Interviewer: The target is a DUF1810 domain-containing protein: MDDPFDLERFVQAQAGAYDRALAELRAGEKRSHWMWFVFPQVAGLGSSTMAQRYAISGLSEARAYLAHPVLGPRLRACVDAILDIEGRSAHEVFGAPDDLKLRSSLTLFAQASDEPRFTAALARYFGGEEDPRTLARLRDA

The starting nanobody is: QLQLVESGGGLVQAGGSMRLSCAASRNIKKYFTGWHRQAPGKQRELVAKIFDKVTSYADSVKGRFTISRDNTKNTVYLQMNSLKVEDTAVYYCAATRYRTAITYWGQGTQVTVSS

Predicted structure:
Amino acid sequence: MDDPFDLERFVQAQAGAYDRALAELRAGEKRSHWMWFVFPQVAGLGSSTMAQRYAISGLSEARAYLAHPVLGPRLRACVDAILDIEGRSAHEVFGAPDDLKLRSSLTLFAQASDEPRFTAALARYFGGEEDPRTLARLRDA
Amino acid sequence: QLQLVESGGGLVQAGGSMRLSCAASRNIKKYFTGWHRQAPGKQRELVAKIFDKVTSYADSVKGRFTISRDNTKNTVYLQMNSLKVEDTAVYYCAATRYRTAITYWGQGTQVTVSS
């Protein structure tokens, strides 16, 4: 039962919010506050307490997140949900600035995994362009 | 499950053009689709791929080949212009479902470029 990255912080944050987050994504519009812990970003992109608490330290933590028996399936379900949305941009689904957080999060997990769903979502919503600030942080970590 | 059938191959003179088609047995919207080729004695290599509106090409074919797809016909195309003898290969259509990462292959179509 080792949790060297304290991934439990995500499990707890999602306990009251995940079902709502997934339903909103399936409906094509984010309407409540869950971005920091449903689509987490690499550390160093935001300065708020929430951004720091739910920051992913690097590729080792991102891989552990994807392997986590609760968090991995949930992230995949959310990515698959946004891939099923038709006719809407990331801005129309997430609003600003959460659309940019989505790009950063997808970049992180595309670097942590060969699974094509992450690159598919980057292609669908961002023309296949990864977030250069995320890539830079992963090189320095 | 997903069946892919290539057509359009054959013999063409160097400098000529040819269009390959790949008909899929079901909707391909949720697939990365593309073309690979295998020349005699060489390993199979990616030629071009497309998902949504994003395309990618091998350096050896950039500017000469264009991949496209028509989701209403479930068909992927490869337009090959300015063909070279080095383009001689069996061309395979491929489709990878992004959710499962399973890749489906066609049986291949021969393209022969004569000098």

Designer: All structures and binding outcomes here are computed predictions, not measurements.

Interviewer: Numbering each chain sequentially, what does the binder's CDR3 mutation Y98M do?

Designer: It is predicted to impair binding severely. Y98 rests against target helix residues L83, P116, R117 and A120, while the variant has no reliable pose. Flexible methionine probably cannot replace the broad ring. The start remains the reference, our best design so far.

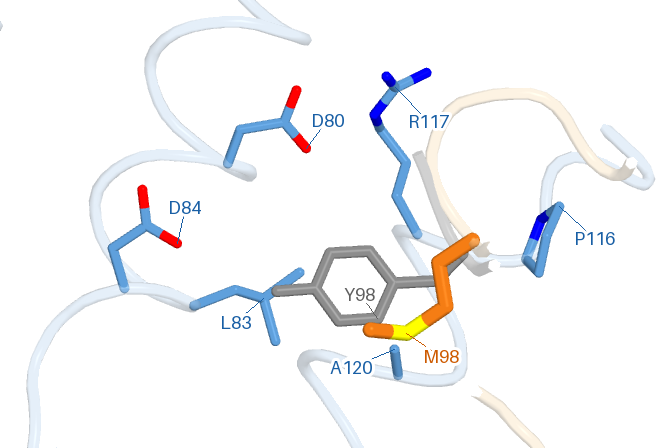
Y98M is overlaid on the earlier pose, old side chain gray and new orange, with target D80, L83, D84, P116, R117 and A120 blue. Only one of the repeated predictions is pictured each time, with dashes for its possible hydrogen bonds; only those that persist from model to model count as bonds in the text.

Interviewer: And A101M, also in CDR3?

Designer: That variant is expected to be a much weaker binder. A101 touches the target's P116, and with methionine the binder's placement is uncertain. There may be room only for something small.

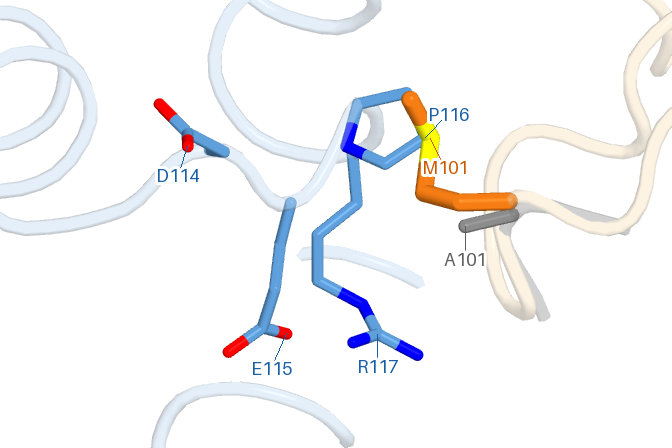
A101M is overlaid on the earlier pose beside target D114, E115, P116 and R117.

Interviewer: What about F32N in CDR1?

Designer: It is predicted to be very harmful. F32 covers target P116, T119 and A120. Smaller, polar asparagine likely suits that mostly nonpolar patch poorly, and no dependable complex emerges.

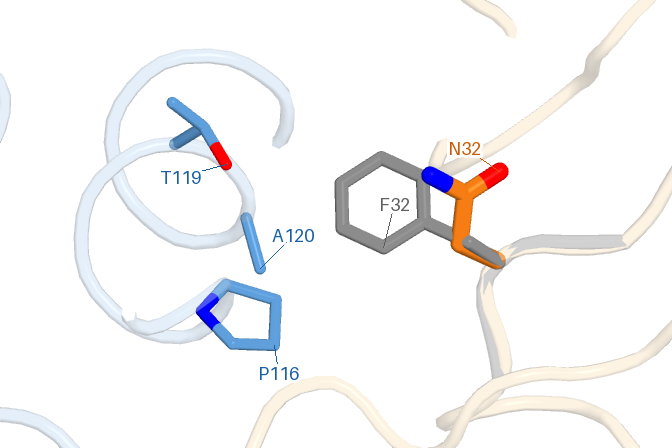
F32N is overlaid on the earlier pose near target P116, T119 and A120.

Interviewer: And S56N in CDR2?

Designer: It is predicted to improve binding, and joins the reference. Neither side chain holds a steady target contact, and the binder's Y98 stops packing against target R117, so the contacts don't explain the gain.

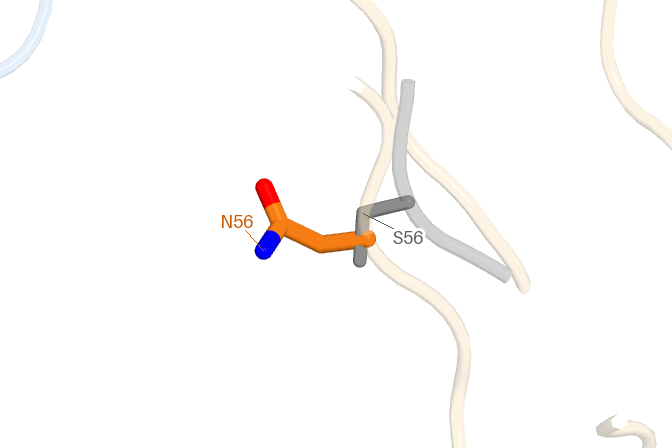
S56N is shown with no target residue close enough to draw.

Interviewer: How does K30Y in CDR1 fare with Y98D?

Designer: The pair is predicted to impair binding greatly, leaving no trustworthy pose. It removes the lysine that forms a salt bridge with target D84, and puts a charge where a ring meets target L83, P116 and A120. Either could be responsible.

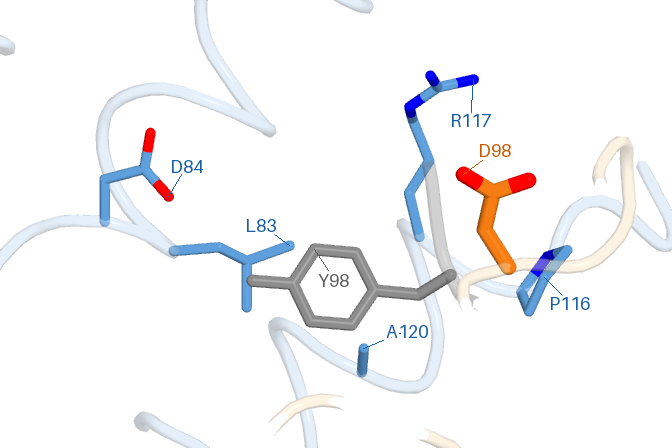
Y98D is overlaid on the earlier pose among target L83, D84, P116, R117 and A120.

Interviewer: What does D52G do in CDR2?

Designer: A far weaker binder is expected, with no settled placement. D52 only grazes target A123 and R124 in this reference, so contacts explain little. Perhaps aspartate supports the loop's shape.

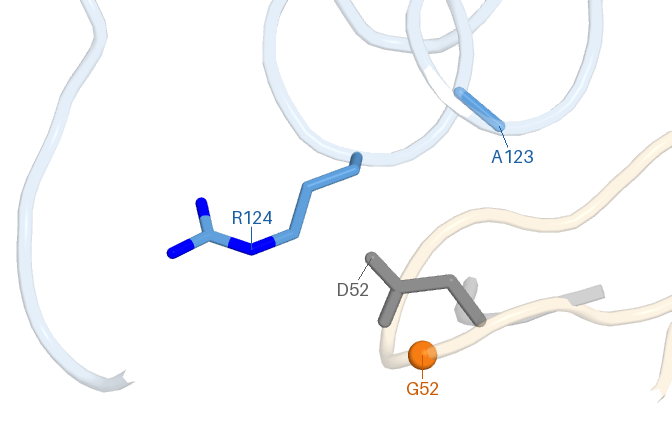
D52G is shown with target A123 and R124.

Interviewer: And F32R?

Designer: It is predicted to be very harmful, and the pose becomes uncertain. Arginine offers bulk but, like asparagine, is polar, suggesting that target P116, T119 and A120 prefer a nonpolar face.

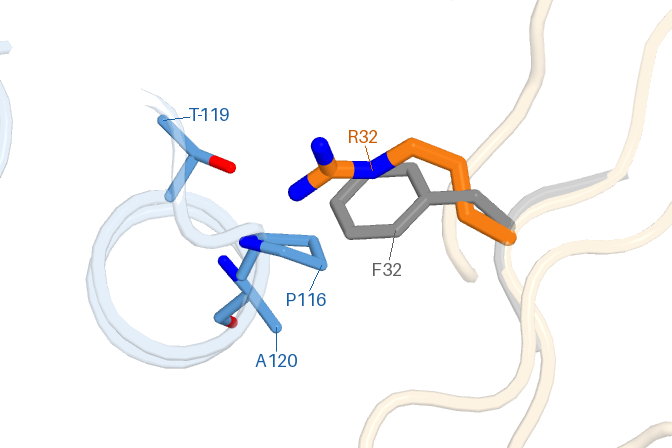
F32R is overlaid on the earlier pose near target P116, T119 and A120.

Interviewer: What about D52N?

Designer: This mutation is predicted to impair binding sharply, with no reliable complex. Asparagine keeps aspartate's size without its charge, so attraction to target R124 may matter despite the light contact.

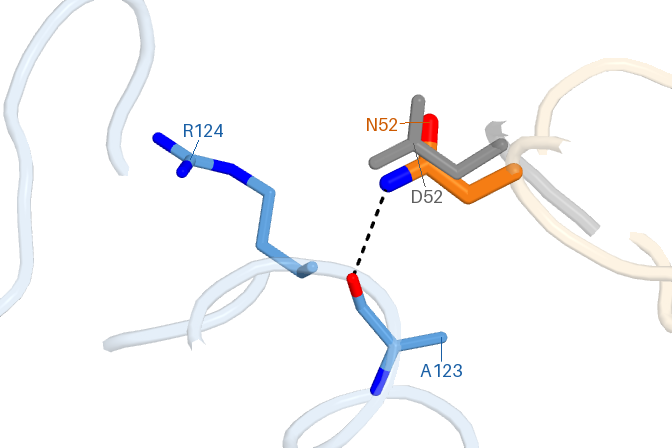
D52N is shown beside target A123 and R124.

Interviewer: And D52Y?

Designer: It is expected to give a much weaker binder. The pose changes, with Y52 hydrogen-bonding to target D80 and R117 and packing against those residues, L83, P116 and A120. That is largely the patch used by the binder's Y98, so the new contacts may displace a better arrangement.

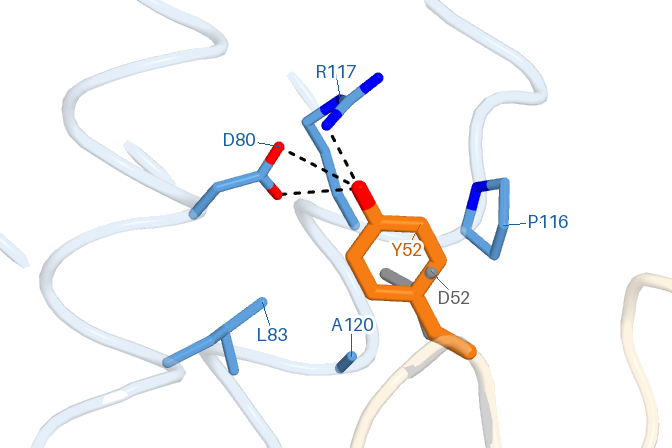
D52Y is shown with the old binder overlaid on the new pose, near target D80, L83, P116, R117 and A120.

Interviewer: What happens when K29R in CDR1 accompanies Y98D?

Designer: The combination is predicted to be very harmful, and cannot be placed reliably. Arginine retains the charge K29 uses to pair with target E86, whereas aspartate removes the ring lying against target L83, P116 and A120. I suspect Y98D, but this trial doesn't isolate it.

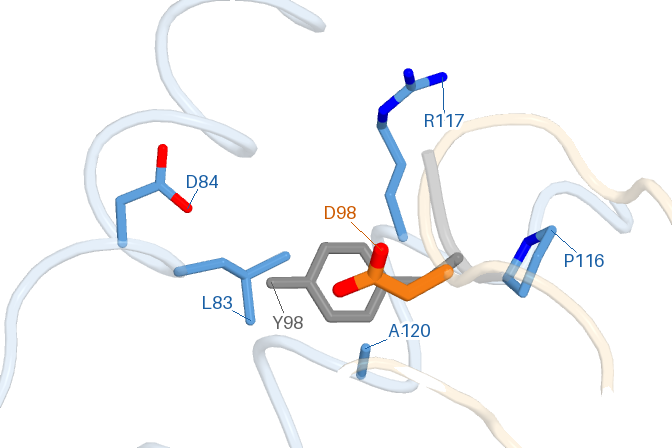
Y98D is overlaid on the earlier pose beside target L83, D84, P116, R117 and A120.

Interviewer: And R99S in CDR3?

Designer: A stronger binder is expected, so it enters the reference. Serine gives up arginine's salt bridges to target D80 and D84 but keeps the backbone hydrogen bond to target R117, against which the binder's Y98 packs again. Those bridges may not repay the cost of immobilizing a long, charged side chain.

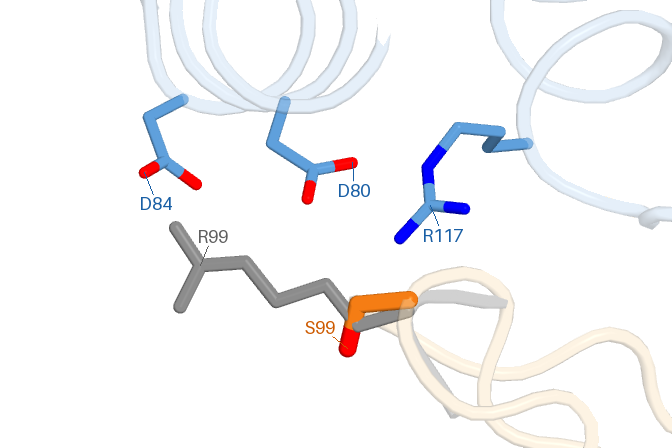
R99S is shown with target D80, D84 and R117.

Interviewer: How does Y98M fare on this reference?

Designer: Again it is predicted to impair binding severely, leaving the pose unresolved. Here Y98 packs against target L83, P116, R117 and A120, and its backbone hydrogen-bonds to that of R117. Methionine could make that bond too, which points to the side chain.

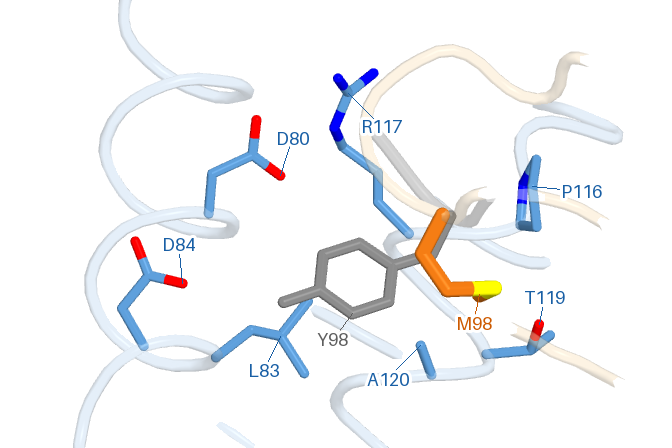
Y98M is overlaid on the earlier pose among target residues including L83, P116, R117 and A120.

Interviewer: What about F51W in CDR2 with Y98F?

Designer: Together they are predicted to be very harmful, with no dependable pose. F51 lies against target A120 and A123, where tryptophan may be too large. Y98F keeps the ring that meets the target's L83 patch but drops its hydroxyl. Their effects can't be separated.

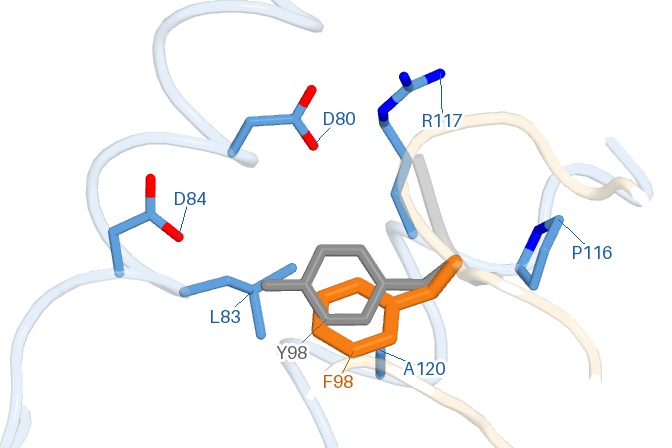
Y98F is overlaid on the earlier pose near target D80, L83, D84, P116, R117 and A120.

Interviewer: And T55P in CDR2 with I102V in CDR3?

Designer: They are predicted to improve binding, and both join the reference. Neither position steadily touches the target before or after. Elsewhere, binder F51 gains contact with target L83, while binder V54 loses contact with target G128. Proline might stiffen CDR2, but neither mutation can be credited alone.

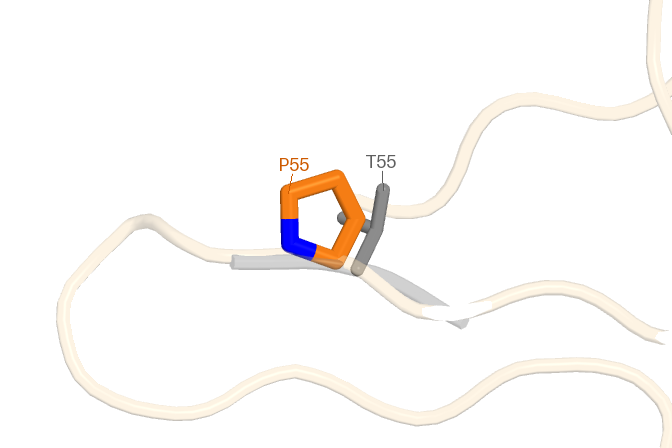
T55P is shown with no target residue near enough to draw.

Interviewer: What does D52Y do in this background?

Designer: A far weaker binder is expected. Position 52 trades contact with target R124 for packing against target L83, which apparently doesn't compensate for losing aspartate.

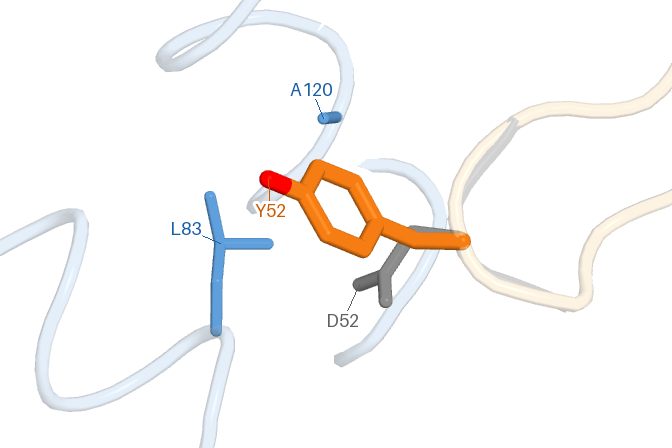
D52Y is shown with the old binder overlaid on the new pose, beside target L83 and A120.

Interviewer: How about F51Y with Y98T?

Designer: That pair is predicted to impair binding greatly, and placement is uncertain. Both original rings touch target L83 and A120. Adding a hydroxyl to one and replacing the other with short threonine could each disturb this nonpolar cluster.

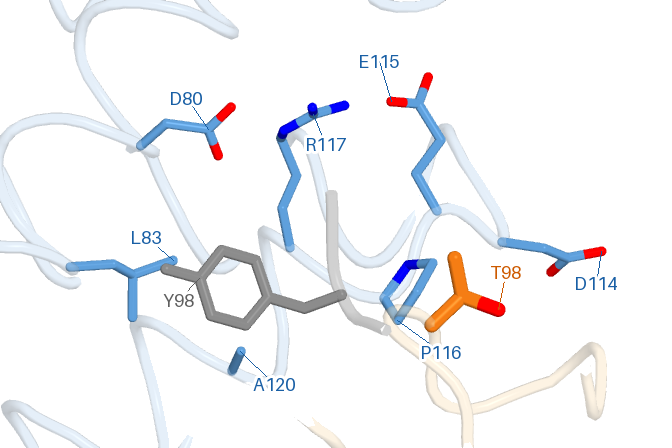
Y98T is overlaid on the earlier pose among target residues including L83, P116, R117 and A120.

Interviewer: And F51D with S99T?

Designer: They are predicted to be very harmful, yielding no reliable complex. Aspartate brings charge to where F51 meets target L83 and A120, and threonine adds a branch near the backbone bond to target R117. The charge seems the likelier cause, though it isn't isolated.

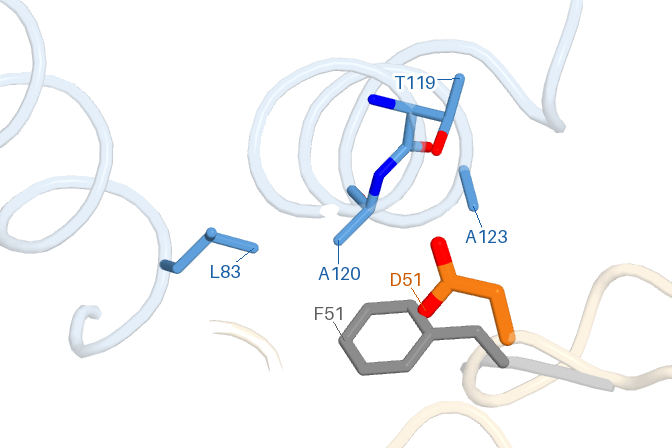
F51D is overlaid on the earlier pose near target L83, T119, A120 and A123.

Interviewer: What about K29H with K30R?

Designer: The variant is expected to be a much weaker binder. R30 keeps the salt bridge to target D84, which also gains a hydrogen bond from binder Y98, but H29 loses the bridge to target E86. Histidine's shorter, mostly neutral side chain may be the cause, though K30R could contribute.

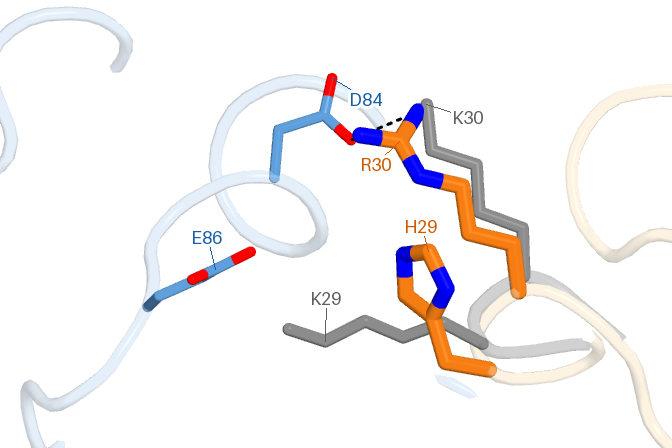
K29H and K30R are shown with target D84 and E86.

Interviewer: Which design is best overall?

Designer: The one carrying T55P, S56N, R99S and I102V. It has a confidently modelled interface and is expected to be a far stronger binder than the start: QLQLVESGGGLVQAGGSMRLSCAASRNIKKYFTGWHRQAPGKQRELVAKIFDKVPNYADSVKGRFTISRDNTKNTVYLQMNSLKVEDTAVYYCAATRYSTAVTYWGQGTQVTVSS

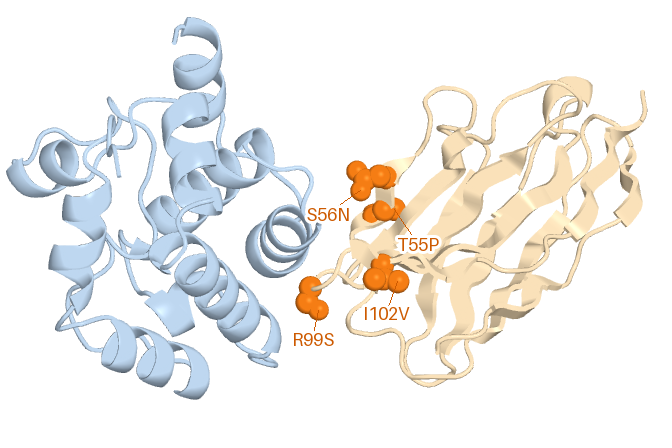
The final complex shows the target in pale blue and the binder in pale orange, with side chains that differ from the start as orange spheres.

Interviewer: What does this target want from a binder?

Designer: The predictions favor aromatic F32, F51 and Y98 over the target's helical surface around L83, P116 and A120. They favor lysines at binder positions 29 and 30 facing target E86 and D84, and aspartate at 52 near target R124. Compact nonpolar residues complete the interface, with binder A101 against target P116 and binder V54 against target A123 and G127.

At binder position 99, serine is preferred to arginine and preserves the backbone bond to target R117. Away from direct contact, the predictions favor N56 and the pairing of P55 with V102. They argue against replacing the binder's rings with polar or flexible side chains, putting methionine at 101, or giving up D52, even when the replacement makes new contacts.